# Designing a minibinder for glucosamine 6-phosphate N-acetyltransferase

The target is glucosamine 6-phosphate N-acetyltransferase from Hexamita inflata. The site spans its acidic N-terminal stretch, adjoining strands and loops, and a partly hydrophobic helix face.

Target sequence: MCDVKQELPVQSADLSDVESTPEIHIQPLEFRQIPELIQLLSQLSTVGTITNEQMLKFYSKLNINHQVYVIVQNQHVTAAATLLIEEKLLHQNQSVGHIEDVVVDKQSRGKGLGKLMIQFLLALSQDRGCYKCILDCSTDNTEFYKKCNMEAKGVEMALYFTQ

Starting binder, a 93-residue minibinder with two helices: GIEERLERIEIKEQAVRVYIKLIKNSVKEIKEDKKELAKVKKSKEEGAKEKAKELKEEIRDDKKFIKNSQKHIEEFLKQIEEEERKVEELKKQ

All structures and binding effects here are predictions, not experimental findings. Each variant makes replacements in the binder and is compared with the working design, the best so far.

## Glutamate 7 to lysine, lysine 63 to tyrosine

Problem: Do these replacements, one per helix, improve predicted recognition of the target?

Solution: No, predicted recognition worsens. Binder Glu7 touches target Asn63 and Ile64, hydrogen bonding to the latter's backbone; lysine holds neither. Binder Tyr63 keeps target Leu15 but loses Val18, the Asp17 salt bridge and the Asp14 backbone bond. Either new side chain, or the combined losses, could be responsible. The starting design stays.

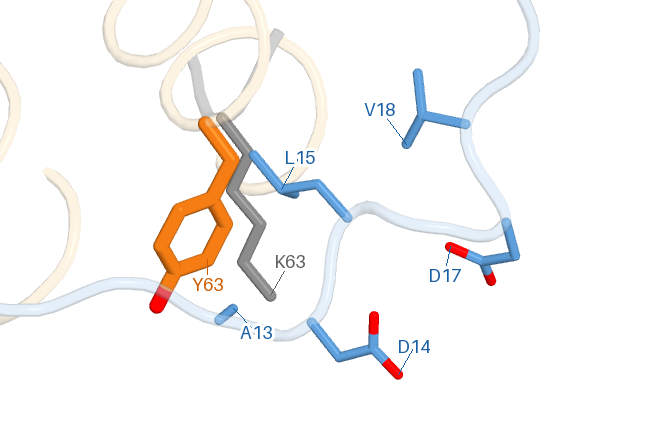
Lysine 63 to tyrosine near target Asp14, Leu15 and Asp17, with the old side chain gray, the new orange and target residues blue. Here and below, any dashes link polar atoms that lie close in one sampled model; a bond that most other predictions lack is treated as absent in the text.

## Glutamine 14 to alanine, alanine 15 to aspartate

Problem: Do these first-helix replacements give better predicted affinity than the working design has?

Solution: Yes, better predicted affinity. Binder position 14 gives up packing against target Ile64 and Arg128. Binder position 15, which only grazed target Phe120, now packs against it and Tyr69, whose hydroxyl suits a hydrogen bond to aspartate. That new bond plausibly helps, though neither replacement is tested alone. Both are carried forward.

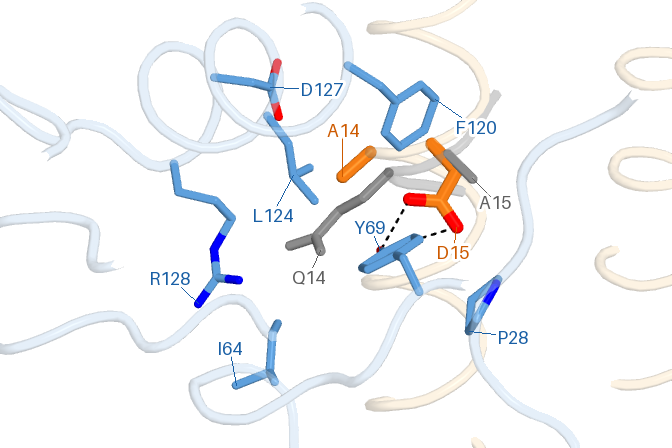
Glutamine 14 to alanine and alanine 15 to aspartate, near target Tyr69, Phe120 and Arg128.

## Lysine 41 to glutamate, histidine 72 to serine

Problem: Would you expect this pair to push affinity up or down?

Solution: Up, by prediction. Binder position 41 has no steady target contact either way. In the second helix, Ser72 trades histidine's bond to the target Ile24 backbone for one to His25, and binder Tyr19 gains packing on target Ile26. The smaller side chain may let this strand settle closer, though credit belongs to the pair. Both join the working design.

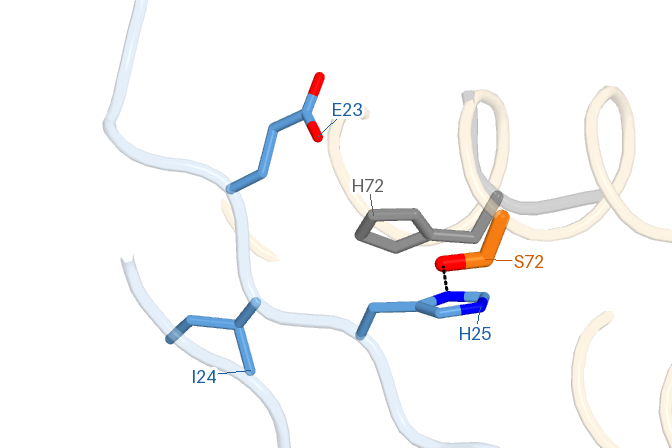
Histidine 72 to serine beside target Ile24 and His25.

## Lysine 31 to leucine, glutamate 84 to serine

Problem: Determine whether this variant retains, exceeds or falls short of the working design's predicted binding.

Solution: It retains it. Binder Leu31 rests against target Ser12, which lysine only brushed, while Ser84 loses a faint contact with target Met1. A small polar partner probably offers leucine little to bury. Neither replacement is kept.

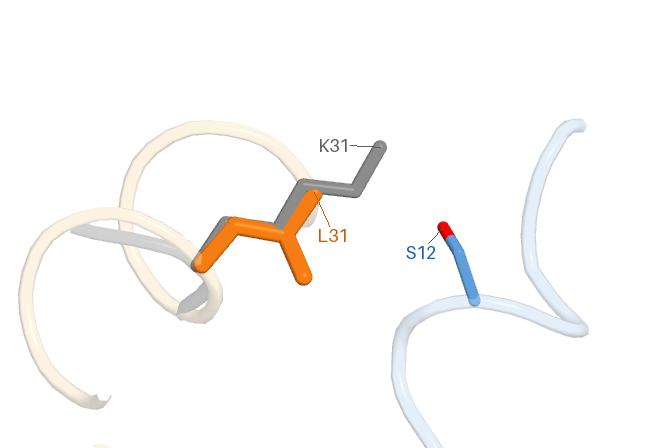
Lysine 31 to leucine beside target Ser12.

## Lysine 44 to glycine, phenylalanine 76 to tyrosine

Problem: Would this variant be preferred for engaging the target?

Solution: No; neither design is predicted to bind better. Binder loop position 44 stays off the interface. Binder Tyr76 keeps target His25 and hydrogen bonds to the Ile26 backbone, but loses Gln27 and Pro28. The bond may merely offset lost packing, and the working design stands.

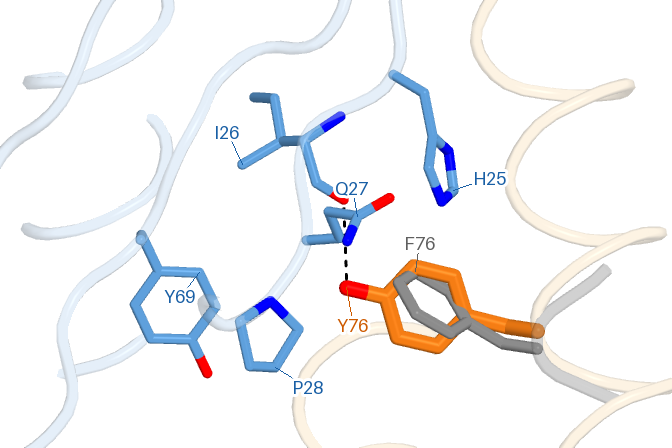
Phenylalanine 76 to tyrosine near target His25, Ile26, Gln27 and Pro28.

## Leucine 77 to lysine, glutamate 84 to lysine

Problem: Do these second-helix lysines improve predicted recognition?

Solution: No; predicted recognition is unaffected. Binder Lys77 lies against target Val4 as leucine did, presumably through its hydrocarbon stem, and Lys84 finds no steady partner. Neither is adopted.

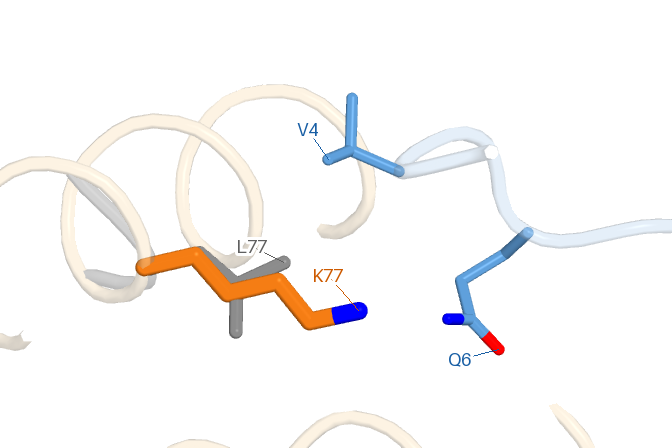
Leucine 77 to lysine near target Val4 and Gln6.

## Lysine 51 to arginine, glutamine 70 to leucine

Problem: Does this second-helix pair give better predicted affinity?

Solution: No, about equal. Binder position 51 stays clear of the target. Binder position 70 goes from brushing target Val10 and Leu15 to brushing Leu8, probably too lightly for added hydrophobicity to matter. The working design stays.

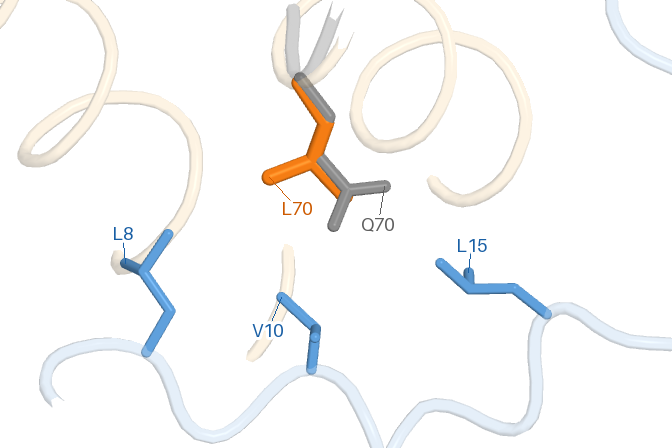
Glutamine 70 to leucine near target Leu8, Val10 and Leu15.

## Leucine 22 to phenylalanine, lysine 64 to asparagine

Problem: In your view, does this pair move predicted affinity up or down?

Solution: Neither direction, it seems. Binder Phe22 extends leucine's contact with target Phe120 to Leu116 and Gln119, and Asn64 keeps target Thr21. However, binder Lys67 loses packing on target Leu15 and Val18, so gains and losses may cancel. Neither replacement is kept.

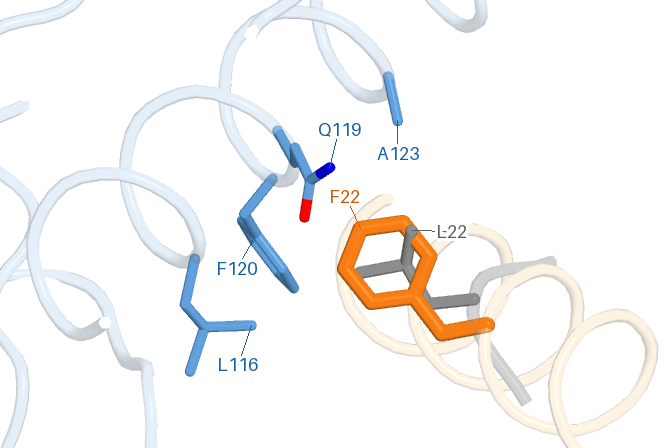
Leucine 22 to phenylalanine near target Leu116, Gln119 and Phe120.

## Glutamate 13 to leucine, alanine 14 to arginine

Problem: Determine how this first-helix variant compares with the working design in predicted binding.

Solution: It falls short. Binder Leu13 keeps target Met1. Where alanine made only glancing contact, binder Arg14 hydrogen bonds to target Tyr69 and the Ile64 backbone and packs against Leu124 and Arg128. Its positive charge now sits beside that of Arg128, and repulsion may outweigh the new bonds. The pair is dropped.

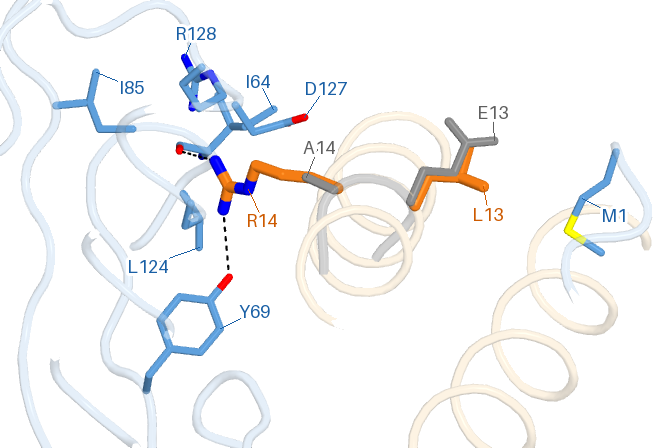
Glutamate 13 to leucine and alanine 14 to arginine, near target Met1, Tyr69 and Arg128.

## Lysine 67 to glutamate, asparagine 68 to arginine

Problem: Would this second-helix variant be preferred for engaging the target?

Solution: No, the working design is predicted to bind better, and stays. Binder Lys67 packs against target Leu15 and Val18 and bonds to the Val18 backbone; glutamate only skims Glu19, Ser20 and Thr21. Binder Arg68 turns a faint contact with target Ile24 into packing. Negative charge beside this acidic loop is a plausible liability, though arginine may contribute.

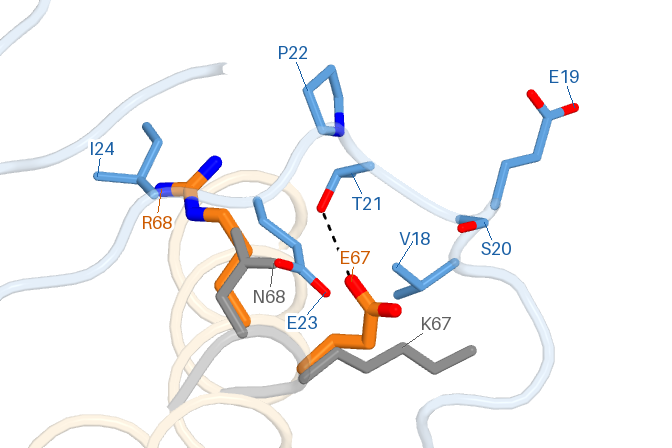
Lysine 67 to glutamate and asparagine 68 to arginine, along target Val18 to Ile24.

## Isoleucine 11 to valine, leucine 77 to asparagine

Problem: Do these replacements, one per helix, improve predicted recognition?

Solution: No; predicted recognition is unchanged. Binder Val11, one carbon smaller, still reaches target Ile64. Binder Asn77 lets go of target Val4, suggesting that contact is dispensable. The working design stands.

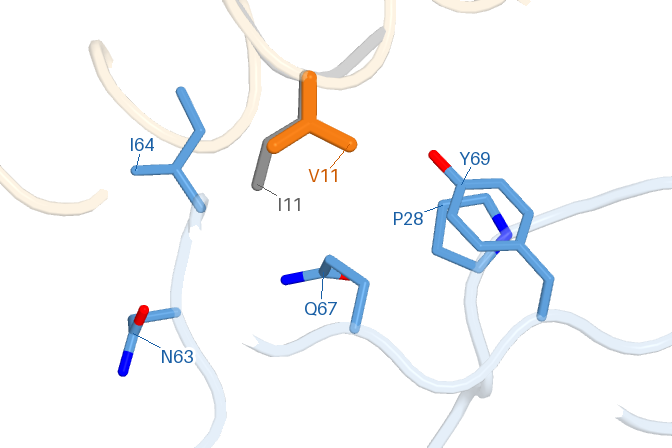
Isoleucine 11 to valine near target Asn63 and Ile64.

## Lysine 34 to glutamine, isoleucine 66 to methionine

Problem: Does this pair give better predicted affinity than the working design has?

Solution: No, about the same. Binder position 34 loses only glancing contacts with target Ala13 and Asp14. Binder Met66 keeps target Leu15 and swaps Val10 for Ala13, apparently an even hydrophobic exchange. Neither is adopted.

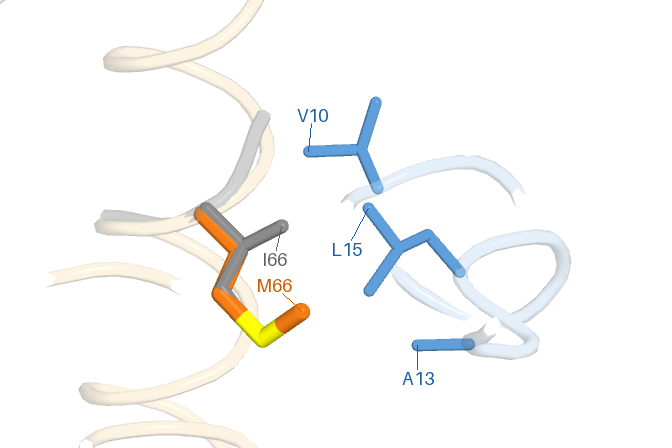
Isoleucine 66 to methionine near target Val10, Ala13 and Leu15.

## Isoleucine 11 to valine, lysine 63 to isoleucine

Problem: Which way would you expect this pair to push affinity?

Solution: Neither way, by prediction. Binder Val11 again holds target Ile64, while Ile63 loses all of lysine's contacts, including the salt bridge to target Asp17. The binder shifts, and its Lys64 forms a salt bridge with target Glu23, which may compensate. The working design stays.

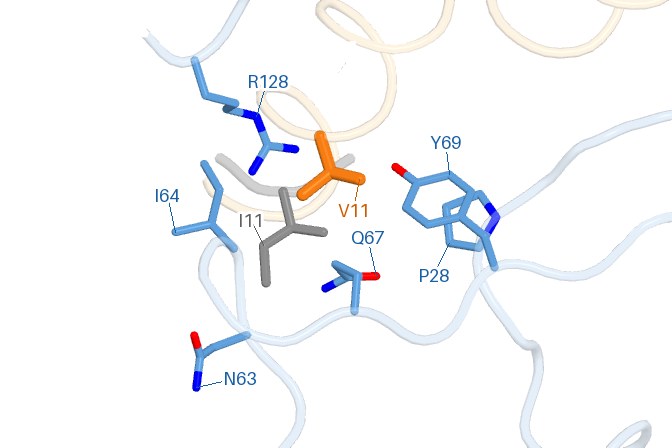
Isoleucine 11 to valine near target Pro28 and Ile64.

## Glutamate 13 to alanine, glutamate 84 to leucine

Problem: Determine whether this variant retains, exceeds or falls short of the working design's predicted binding.

Solution: It retains it. Binder position 13 stops packing against target Met1, and position 84 stops brushing it, so the target's very tip seems to contribute little. Neither replacement is kept.

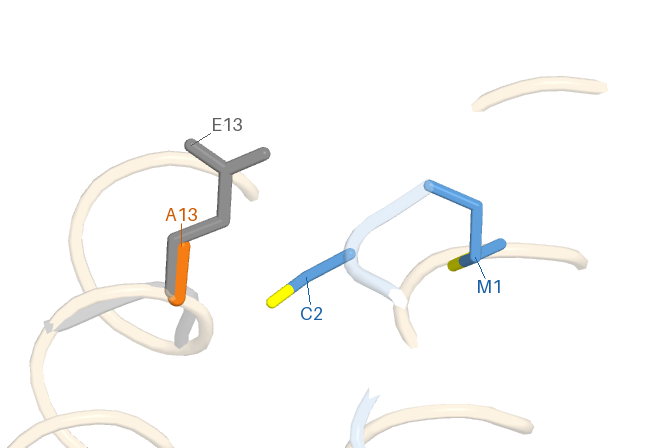
Glutamate 13 to alanine near target Met1 and Cys2.

## Glutamate 7 to serine, glutamine 70 to asparagine

Problem: Would this variant be preferred for engaging the target?

Solution: No; the two are predicted to bind alike, so the working design stays. Binder Ser7 gives up glutamate's hydrogen bond and only grazes target Ile64, while Asn70 firms up a light contact with target Val10. Losing Glu7's contacts alone therefore seems insufficient to explain the earlier setback with lysine.

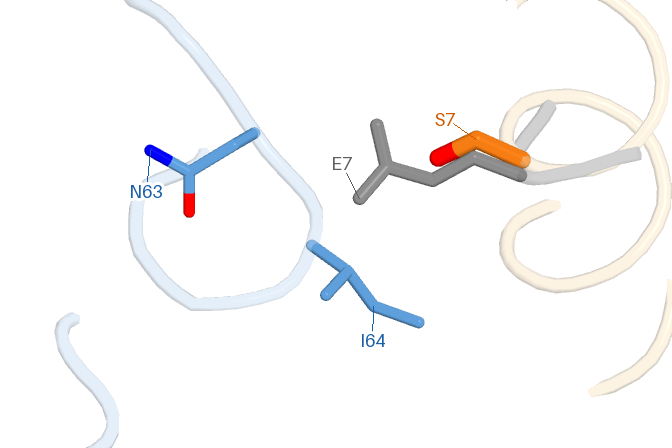
Glutamate 7 to serine near target Asn63 and Ile64.

## Isoleucine 11 to phenylalanine, leucine 77 to isoleucine

Problem: Do these hydrophobic replacements improve predicted recognition?

Solution: No, predicted recognition worsens sharply. Binder Phe11 still meets target Ile64, but binder Glu7 and Glu10 both lose it. Binder Ile77 loosens its contact with target Val4. Since position 77 tolerates lysine and asparagine, the likelier cause is the bulky ring crowding its neighbors off the target. The pair is dropped.

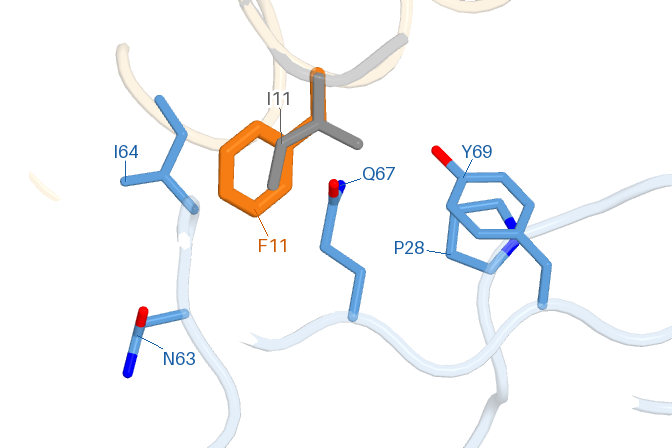
Isoleucine 11 to phenylalanine near target Pro28, Ile64 and Tyr69.

## Asparagine 68 to glutamine, glutamate 75 to isoleucine

Problem: Does this second-helix pair give better predicted affinity?

Solution: No, about equal. Binder Gln68 hydrogen bonds to target Thr21, which asparagine only brushed, and Ile75 reaches target His25, where glutamate had no steady contact. These added contacts do not explain the level outcome. Neither replacement is kept.

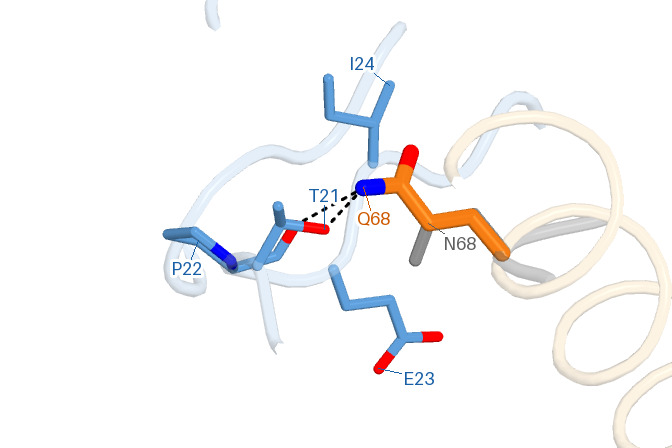
Asparagine 68 to glutamine near target Thr21 and Glu23.

## The final design

The best design carries glutamine 14 to alanine, alanine 15 to aspartate, lysine 41 to glutamate and histidine 72 to serine. It is predicted to bind far better than the start, with a confidently modelled interface.

Final sequence: GIEERLERIEIKEADVRVYIKLIKNSVKEIKEDKKELAKVEKSKEEGAKEKAKELKEEIRDDKKFIKNSQKSIEEFLKQIEEEERKVEELKKQ

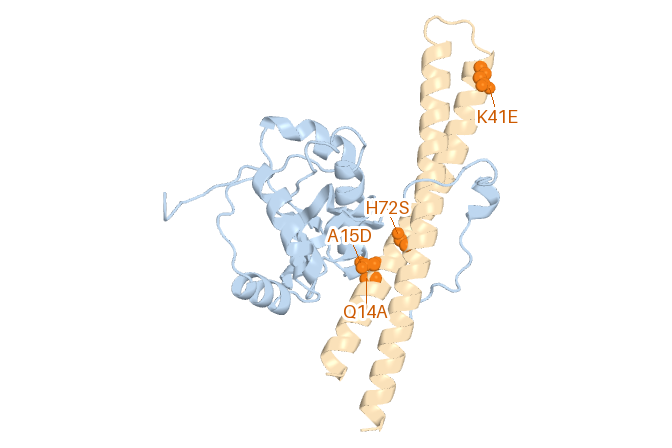
The whole final complex, with the target pale blue, the binder pale orange and side chains that differ from the start as orange spheres.

## What this target wants from a binder

The predictions favor a hydrophobic center, with binder Val18, Tyr19 and Leu22 against target Phe120. Polar contacts surround it: binder Asp15 with target Tyr69, Arg17 with Asp127, and Lys21 with Gln126. Near target Ile64 and Arg128, they favor isoleucine or valine at binder position 11 and alanine at 14.

On the binder's second helix, they favor a small hydrogen-bonding serine at 72 and an aromatic ring at 76 against target His25, a hydrophobic side chain at 66 against target Leu15, and lysines at 63 and 67 along the acidic loop, though Lys63 can be spared when the binder shifts.

Because replacements come in pairs, the cautions are inferences. The predictions argue most strongly against a bulky ring at binder position 11, then against positive charge at 14, negative charge at 67, and lysine 7 combined with tyrosine 63. Extra contacts at the rim bring no predicted gain.